The target, V-type H+-transporting ATPase subunit F from Nitrososphaerota: MKILALGTRAFVSGFMLSGVNGVEVSNSSDALKQIQSLVTDKEIGLILISSDMAEPIYDEITDIRSQHPVPLIYQIPTPGSKTEEVDYRELIKKVLKM

The starting design, a 91-residue minibinder: SEKIEELLEELEELFNEIQEQLEELYKKYEEAEEKGDEKEAEKYFKRYIKLALQLAKILMTMHSYEINGKEGDIEKVLEPLIKLGKKVINN

This is the structural model for those sequences.
Amino acid sequence: MKILALGTRAFVSGFMLSGVNGVEVSNSSDALKQIQSLVTDKEIGLILISSDMAEPIYDEITDIRSQHPVPLIYQIPTPGSKTEEVDYRELIKKVLKM
Amino acid sequence: SEKIEELLEELEELFNEIQEQLEELYKKYEEAEEKGDEKEAEKYFKRYIKLALQLAKILMTMHSYEINGKEGDIEKVLEPLIKLGKKVINN
Repeated sequence: MKILALGTRAFVSGFMLSGVNGVEVSNSSDALKQIQSLVTDKEIGLILISSDMAEPIYDEITDIRSQHPVPLIYQIPTPGSKTEEVDYRELIKKVLKM
Repeated sequence: SEKIEELLEELEELFNEIQEQLEELYKKYEEAEEKGDEKEAEKYFKRYIKLALQLAKILMTMHSYEINGKEGDIEKVLEPLIKLGKKVINN
């Protein structure tokens, strides 16, 4: 399974220099469209998105997560955005199917 | 089981610490960018990306395990994940 980085050029280029595929988006609306397409790709196990990109579309991402347990959509913290409160206990249980 | 609960709590704490470190590294990157200190900004951005990739590796490793609700299998999965998370924090 693959990891995909989704965000601005700065965010994505950092990951691509380390060998992780990325998709550059200019705003949260385009990010949502990409996520909706990417969750049907069975080769992708993890989508990394910056928290500032994810914040405006949090409700939409939450709906997608409920319908698509794979890929995981993980918000990487960035300053200036409200950090998602992650219940890591529930995340661990969900991924490990406990 | 009290053992599984302890392992879950330990792994949860490691994830929270990694998240806090990511936030701090990005903050330091932004501060360096605002000062125009390109060398310092590159240093923190590289460390931020490295830590984010180490976290992604832990998350993908969790995907590679299958647990059929067996208590012994849960311990065998949680202990290696905790060991991996400790290496990430101590790098």

The binder's first helix runs along target Tyr88, Arg89 and Ile92 and the loop from Pro77 to Pro79. Its second covers a largely hydrophobic surface including target Met1, Phe15, Leu46, Leu48 and Tyr74, while its third meets target Leu96 and Met98.

All structures and binding effects here are computed, not measured in a laboratory. Each mutant carries swaps in the binder and is compared with the running best, initially the starting design.

What does Gln19Phe/Tyr26Gln/Lys27Glu do?

Prediction: Modelled affinity falls sharply. Binder Gln19 normally hydrogen-bonds to target Tyr88, and binder Tyr26 rests against target Thr78 and Pro79. Phenylalanine cannot make that bond, but without a reliable pose the cause is uncertain.

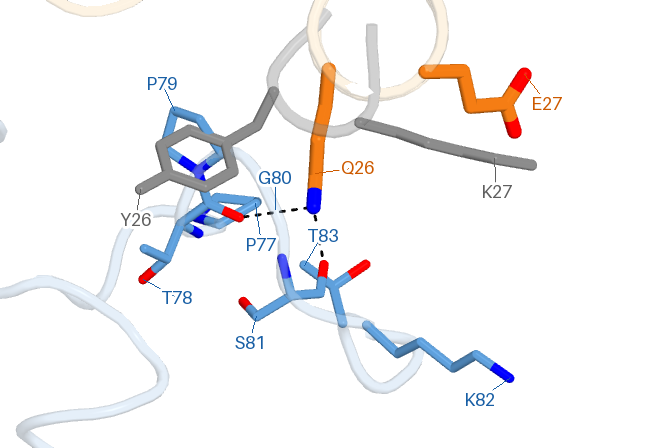
Tyr26Gln and Lys27Glu beside target Pro77 through Thr83, with old side chains gray, new ones orange and target residues blue. These views use one predicted model apiece and draw its polar contacts as dashes; the text follows the consensus of the predictions, so the two can differ.

How does Met60Leu/Ser64Glu/Val77Phe fare?

Prediction: Computed binding is essentially unchanged. Binder Leu60 and Phe77 keep their predecessors' partners, and Glu64 adds a hydrogen bond to the backbone of target Met1. Nearby contacts rearrange, and the starting design stays.

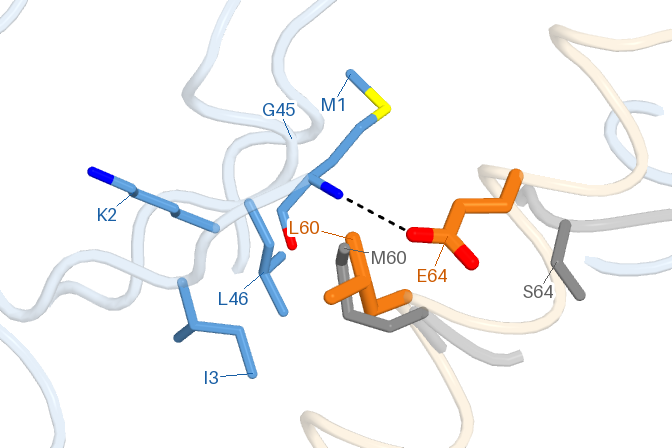
Met60Leu and Ser64Glu near target Met1, Ile3, Gly45 and Leu46.

What about Ile4Ala/Leu22Phe/Phe45Met?

Prediction: This mutant ranks lower. In the running best, binder Leu22 touches target Pro77 and binder Phe45 covers target Gly14. The mutant cannot be placed with confidence, so contacts do not explain the loss.

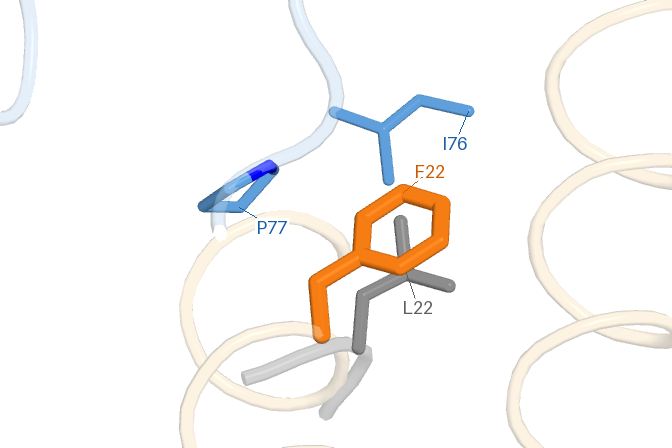
Leu22Phe beside target Ile76 and Pro77.

What happens with Gln19Asn/Glu66Arg/Ile67Val?

Prediction: Modelled affinity rises, making this the running best. The shorter amide of binder Asn19 hydrogen-bonds to target Tyr74 as well as Tyr88. Binder Val67 makes a backbone hydrogen bond with target Leu96, and binder Arg66 meets target Lys97 despite their like charges. The added bonds may help, though no swap is isolated.

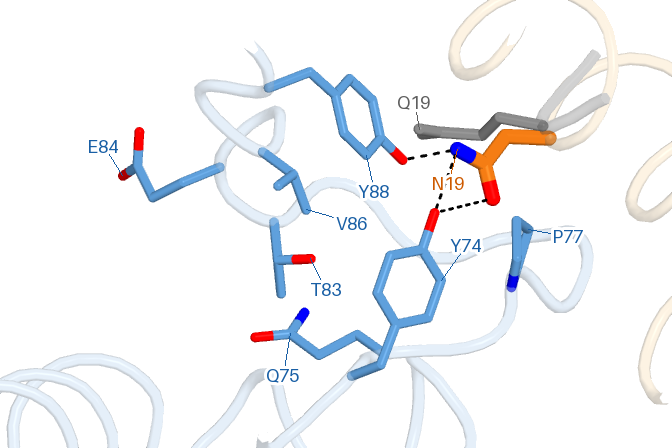
Gln19Asn among target Tyr74, Pro77 and Tyr88.

How does Glu12Leu/Phe15Glu/Asn19Thr compare?

Prediction: Computed binding is greatly reduced. Binder Leu12 gives up the salt bridge to target Arg89, and binder Thr19 loses the bonds to the target tyrosines. Binder Glu15 bonds to target Tyr74, but abandons the ring's contacts with target Tyr88 and Ile92, probably a poor trade on a hydrophobic patch.

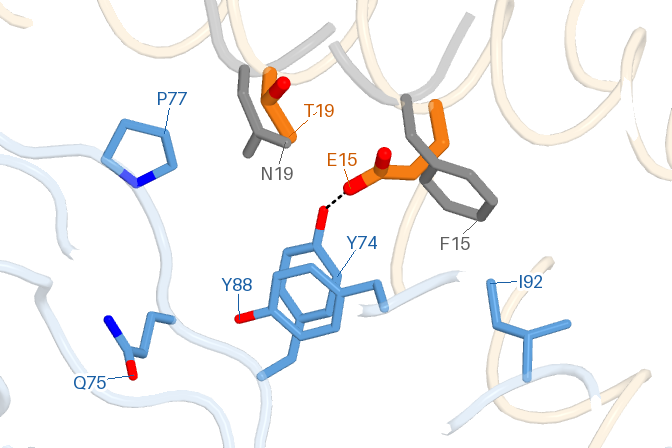
Asn19Thr and Phe15Glu near target Tyr74, Tyr88 and Ile92.

Where does Tyr26Arg/Ala56Pro/Arg66His land?

Prediction: It underperforms in silico. The pose shifts: binder Arg26 bonds to target Thr83, while binder Asn19 loses its bond to target Tyr74. Proline lacks a backbone amide hydrogen and may strain the second helix.

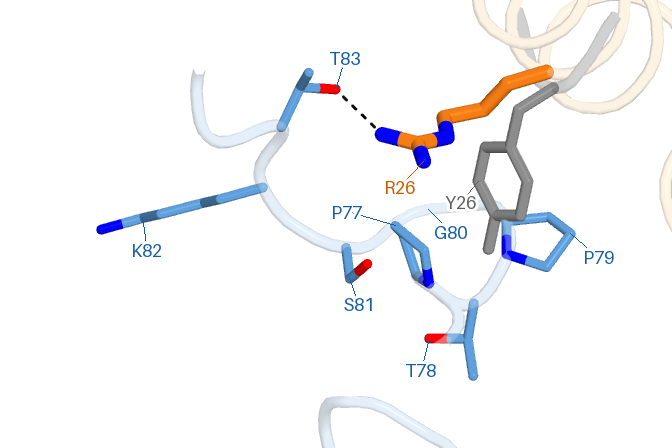
Tyr26Arg near target Pro79 and Thr83, with the old binder laid onto the new pose.

What does Asn16Lys/Met60Leu/His63Val do?

Prediction: Computed binding is greatly improved, and this becomes the running best. Binder Val63 keeps histidine's contacts with target Met1 and Val70 and adds target Gly45 and Leu72, suggesting that a compact hydrophobic side chain suits this patch. Binder Lys16 still touches target Tyr88. Met60Leu appeared earlier in a neutral mutant, but the credit cannot be apportioned.

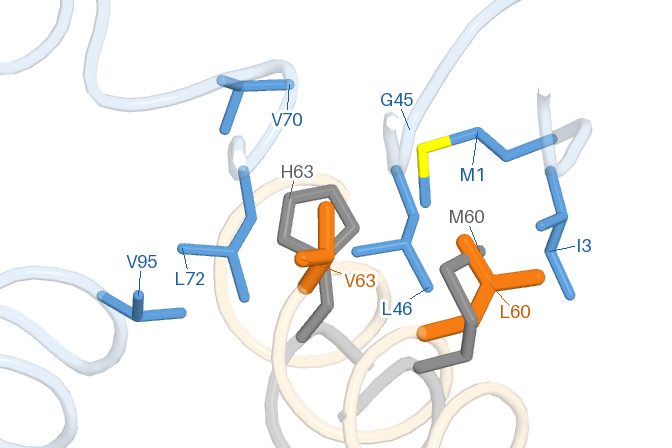
Met60Leu and His63Val among target Met1, Gly45, Val70 and Leu72.

What about Glu23Lys/Ala52Arg/Tyr65Trp?

Prediction: The ranking barely moves, and the running best stays. Binder Lys23 forms a salt bridge with target Glu85, and binder Arg52 bonds to the backbone of target Phe11. Binder Asn19 loses its bond to target Tyr74, so gains and losses may cancel.

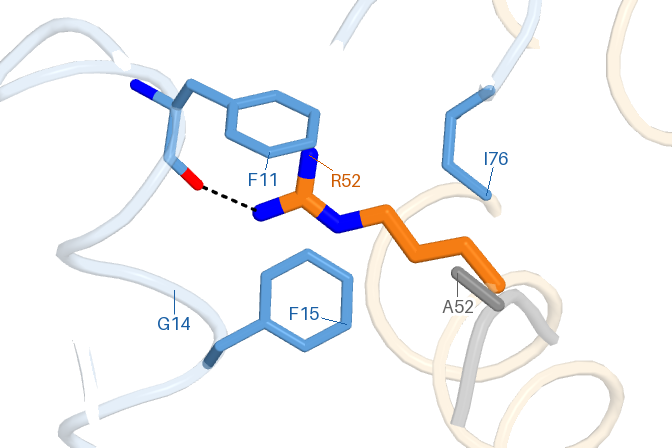
Ala52Arg beside target Phe11, Gly14, Phe15 and Ile76.

How does Asn19Met/Ala56Asp/Leu60Arg fare?

Prediction: It ranks far lower. No dependable pose emerges, leaving only chemical inference. Methionine removes the amide that bridges the target tyrosines, while charges replace binder residues facing hydrophobic target Leu48, Met1 and Ile3, where burial would probably be costly.

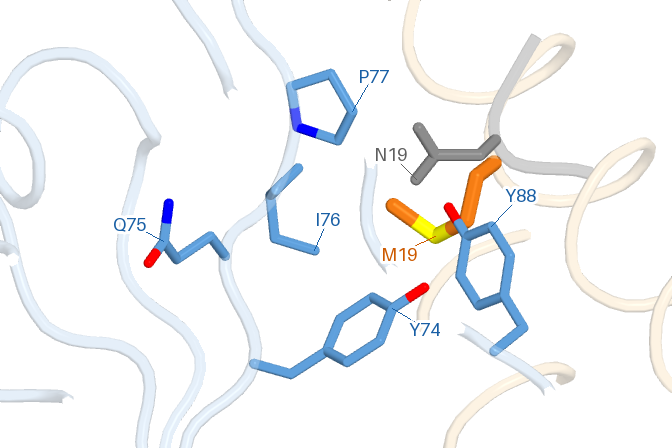
Asn19Met near target Tyr74, Pro77 and Tyr88.

What happens with Asn19Gln/Ala52Gly/Leu53Ala?

Prediction: Modelled affinity holds about level, and the swaps are left behind. Here binder Gln19 bonds to both target Tyr74 and Tyr88, so either amide can bridge them. Binder Gly52 only grazes target Phe15, which binder Ala53 still contacts.

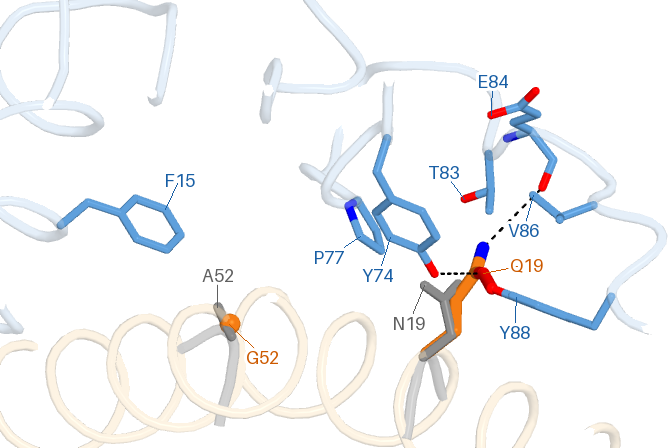
Asn19Gln and Ala52Gly with target Phe15, Tyr74 and Tyr88.

Where does Leu14Tyr/Glu40Ala/Ser64Glu land?

Prediction: It outperforms the running best in silico and replaces it. Binder Glu64 hydrogen-bonds to the backbone of target Met1, while binder Tyr14 and Ala40 have no lasting target contact. The same bond appeared in an earlier neutral mutant, so contacts do not fully explain the gain.

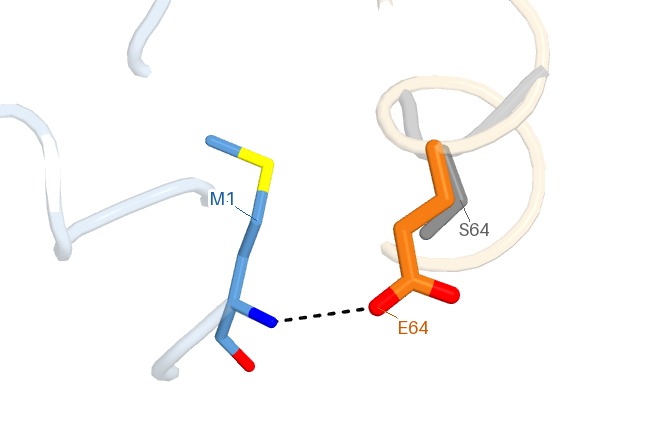
Ser64Glu beside target Met1.

How does Leu59Gly/Leu60Val/Met62Lys compare?

Prediction: Expected affinity is much lower. In the running best, binder Leu59 nestles against target Leu46, Leu72 and Tyr74, and binder Met62 against target Ile92, Val95 and Leu96. Removing bulk and adding charge plausibly disrupt this hydrophobic core, though there is no trustworthy pose to inspect.

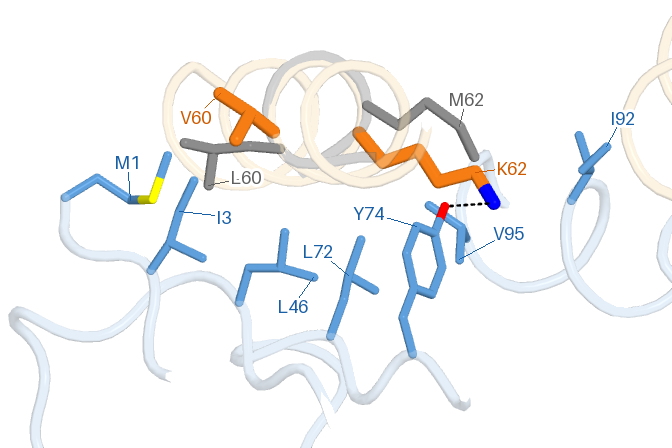
Leu60Val and Met62Lys near target Ile3, Leu46, Ile92 and Val95.

What does Glu9Thr/Ala52Gly/Ile89Val do?

Prediction: Computed binding is roughly unchanged, so nothing is carried forward. Binder Thr9 gains a hydrogen bond to target Arg89, binder Gly52 again loosens contact with target Phe15, and binder Val89 stays off the interface.

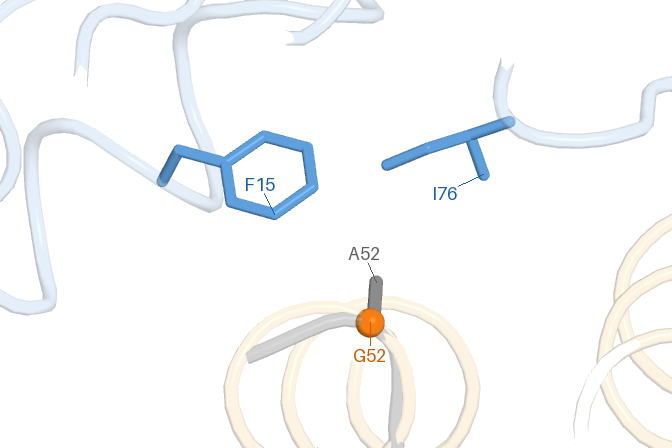
Ala52Gly beside target Phe15 and Ile76.

What about Leu25Tyr/Tyr65Phe/Asp73Glu?

Prediction: It ranks about level with the running best, which stays. Binder Phe65 settles against target Leu96, but binder Leu60 loses target Leu46. The other swapped residues make no consistent target contact.

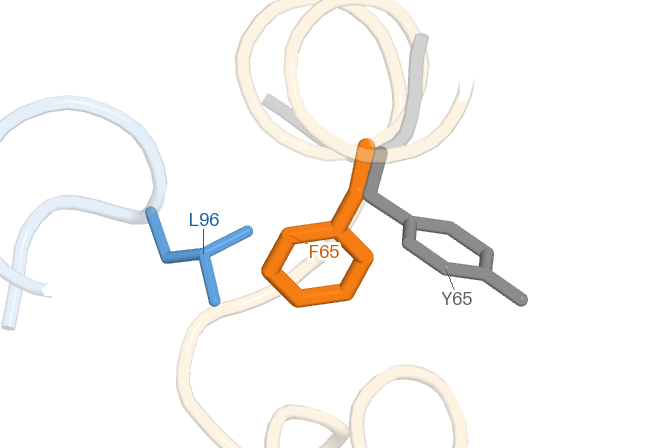
Tyr65Phe beside target Leu96.

How does Ile4His/Phe45Gln/Leu55Arg fare?

Prediction: Modelled affinity is similar, and the swaps are not kept. Binder Arg55 lies against target Tyr74 and hydrogen-bonds to it, perhaps offsetting the bond that binder Asn19 loses there. Binder Gln45 lets go of target Gly14, and binder Glu12 loses its salt bridge.

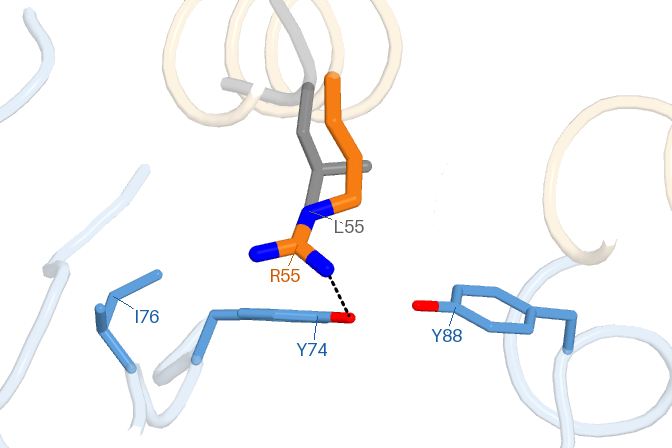
Leu55Arg among target Tyr74, Ile76 and Tyr88.

What happens with Phe15Trp/Tyr26Phe/Val67Met?

Prediction: Computed binding is reduced. Binder Trp15 adds contacts with target Tyr74 and Leu91, while binder Phe26 and Met67 keep the existing partners. Some packing with target Leu46, Arg89 and Met98 is lost elsewhere. The larger ring may disturb the fit, but the contacts give no clear explanation.

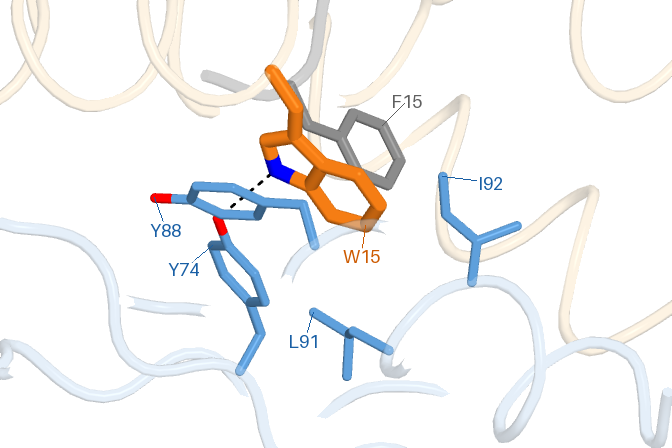
Phe15Trp among target Tyr74, Tyr88, Leu91 and Ile92.

The overall best design combines Gln19Asn/Glu66Arg/Ile67Val, Asn16Lys/Met60Leu/His63Val and Leu14Tyr/Glu40Ala/Ser64Glu. It ranks far higher than the start, and its interface is confidently predicted.

Its sequence: SEKIEELLEELEEYFKEINEQLEELYKKYEEAEEKGDEKAAEKYFKRYIKLALQLAKILLTMVEYRVNGKEGDIEKVLEPLIKLGKKVINN

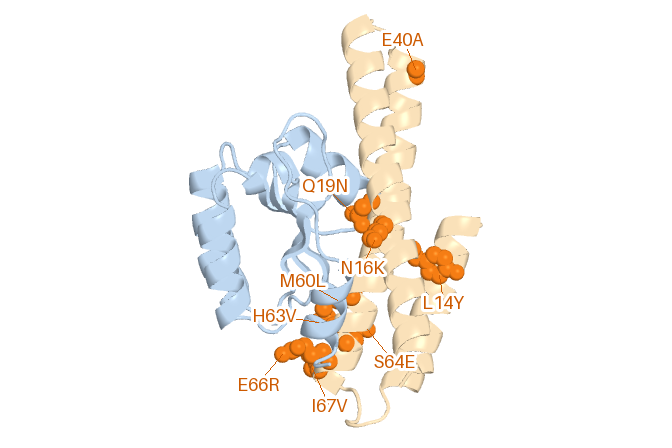
The final complex, with the target pale blue, the binder pale orange and side chains that differ from the start as orange spheres.

What does this target want from a binder? Because the swaps come in groups, lessons about single positions are inferences. The predictions favor a hydrophobic face on the binder's second helix: small Ala56 over target Leu48, then binder Leu59, leucine or methionine at 60, Met62 and compact Val63. At its edge, binder Glu64 and Arg66 offer hydrogen bonds to the target backbone.

On the first helix, they favor an amide at binder position 19, between target Tyr74 and Tyr88. They also favor keeping binder Phe15 against target Tyr88 and Ile92, and binder Tyr26 against target Thr78 and Pro79, since every mutant altering either ranks lower. Binder positions 52, 55 and 65 appear more forgiving.

The swaps to avoid, as far as the predictions show, are those that remove the amide at binder position 19, put proline at 56, strip the side chain from 59, or bring charge to 15, 56, 60 or 62, where the target offers mostly hydrophobic partners.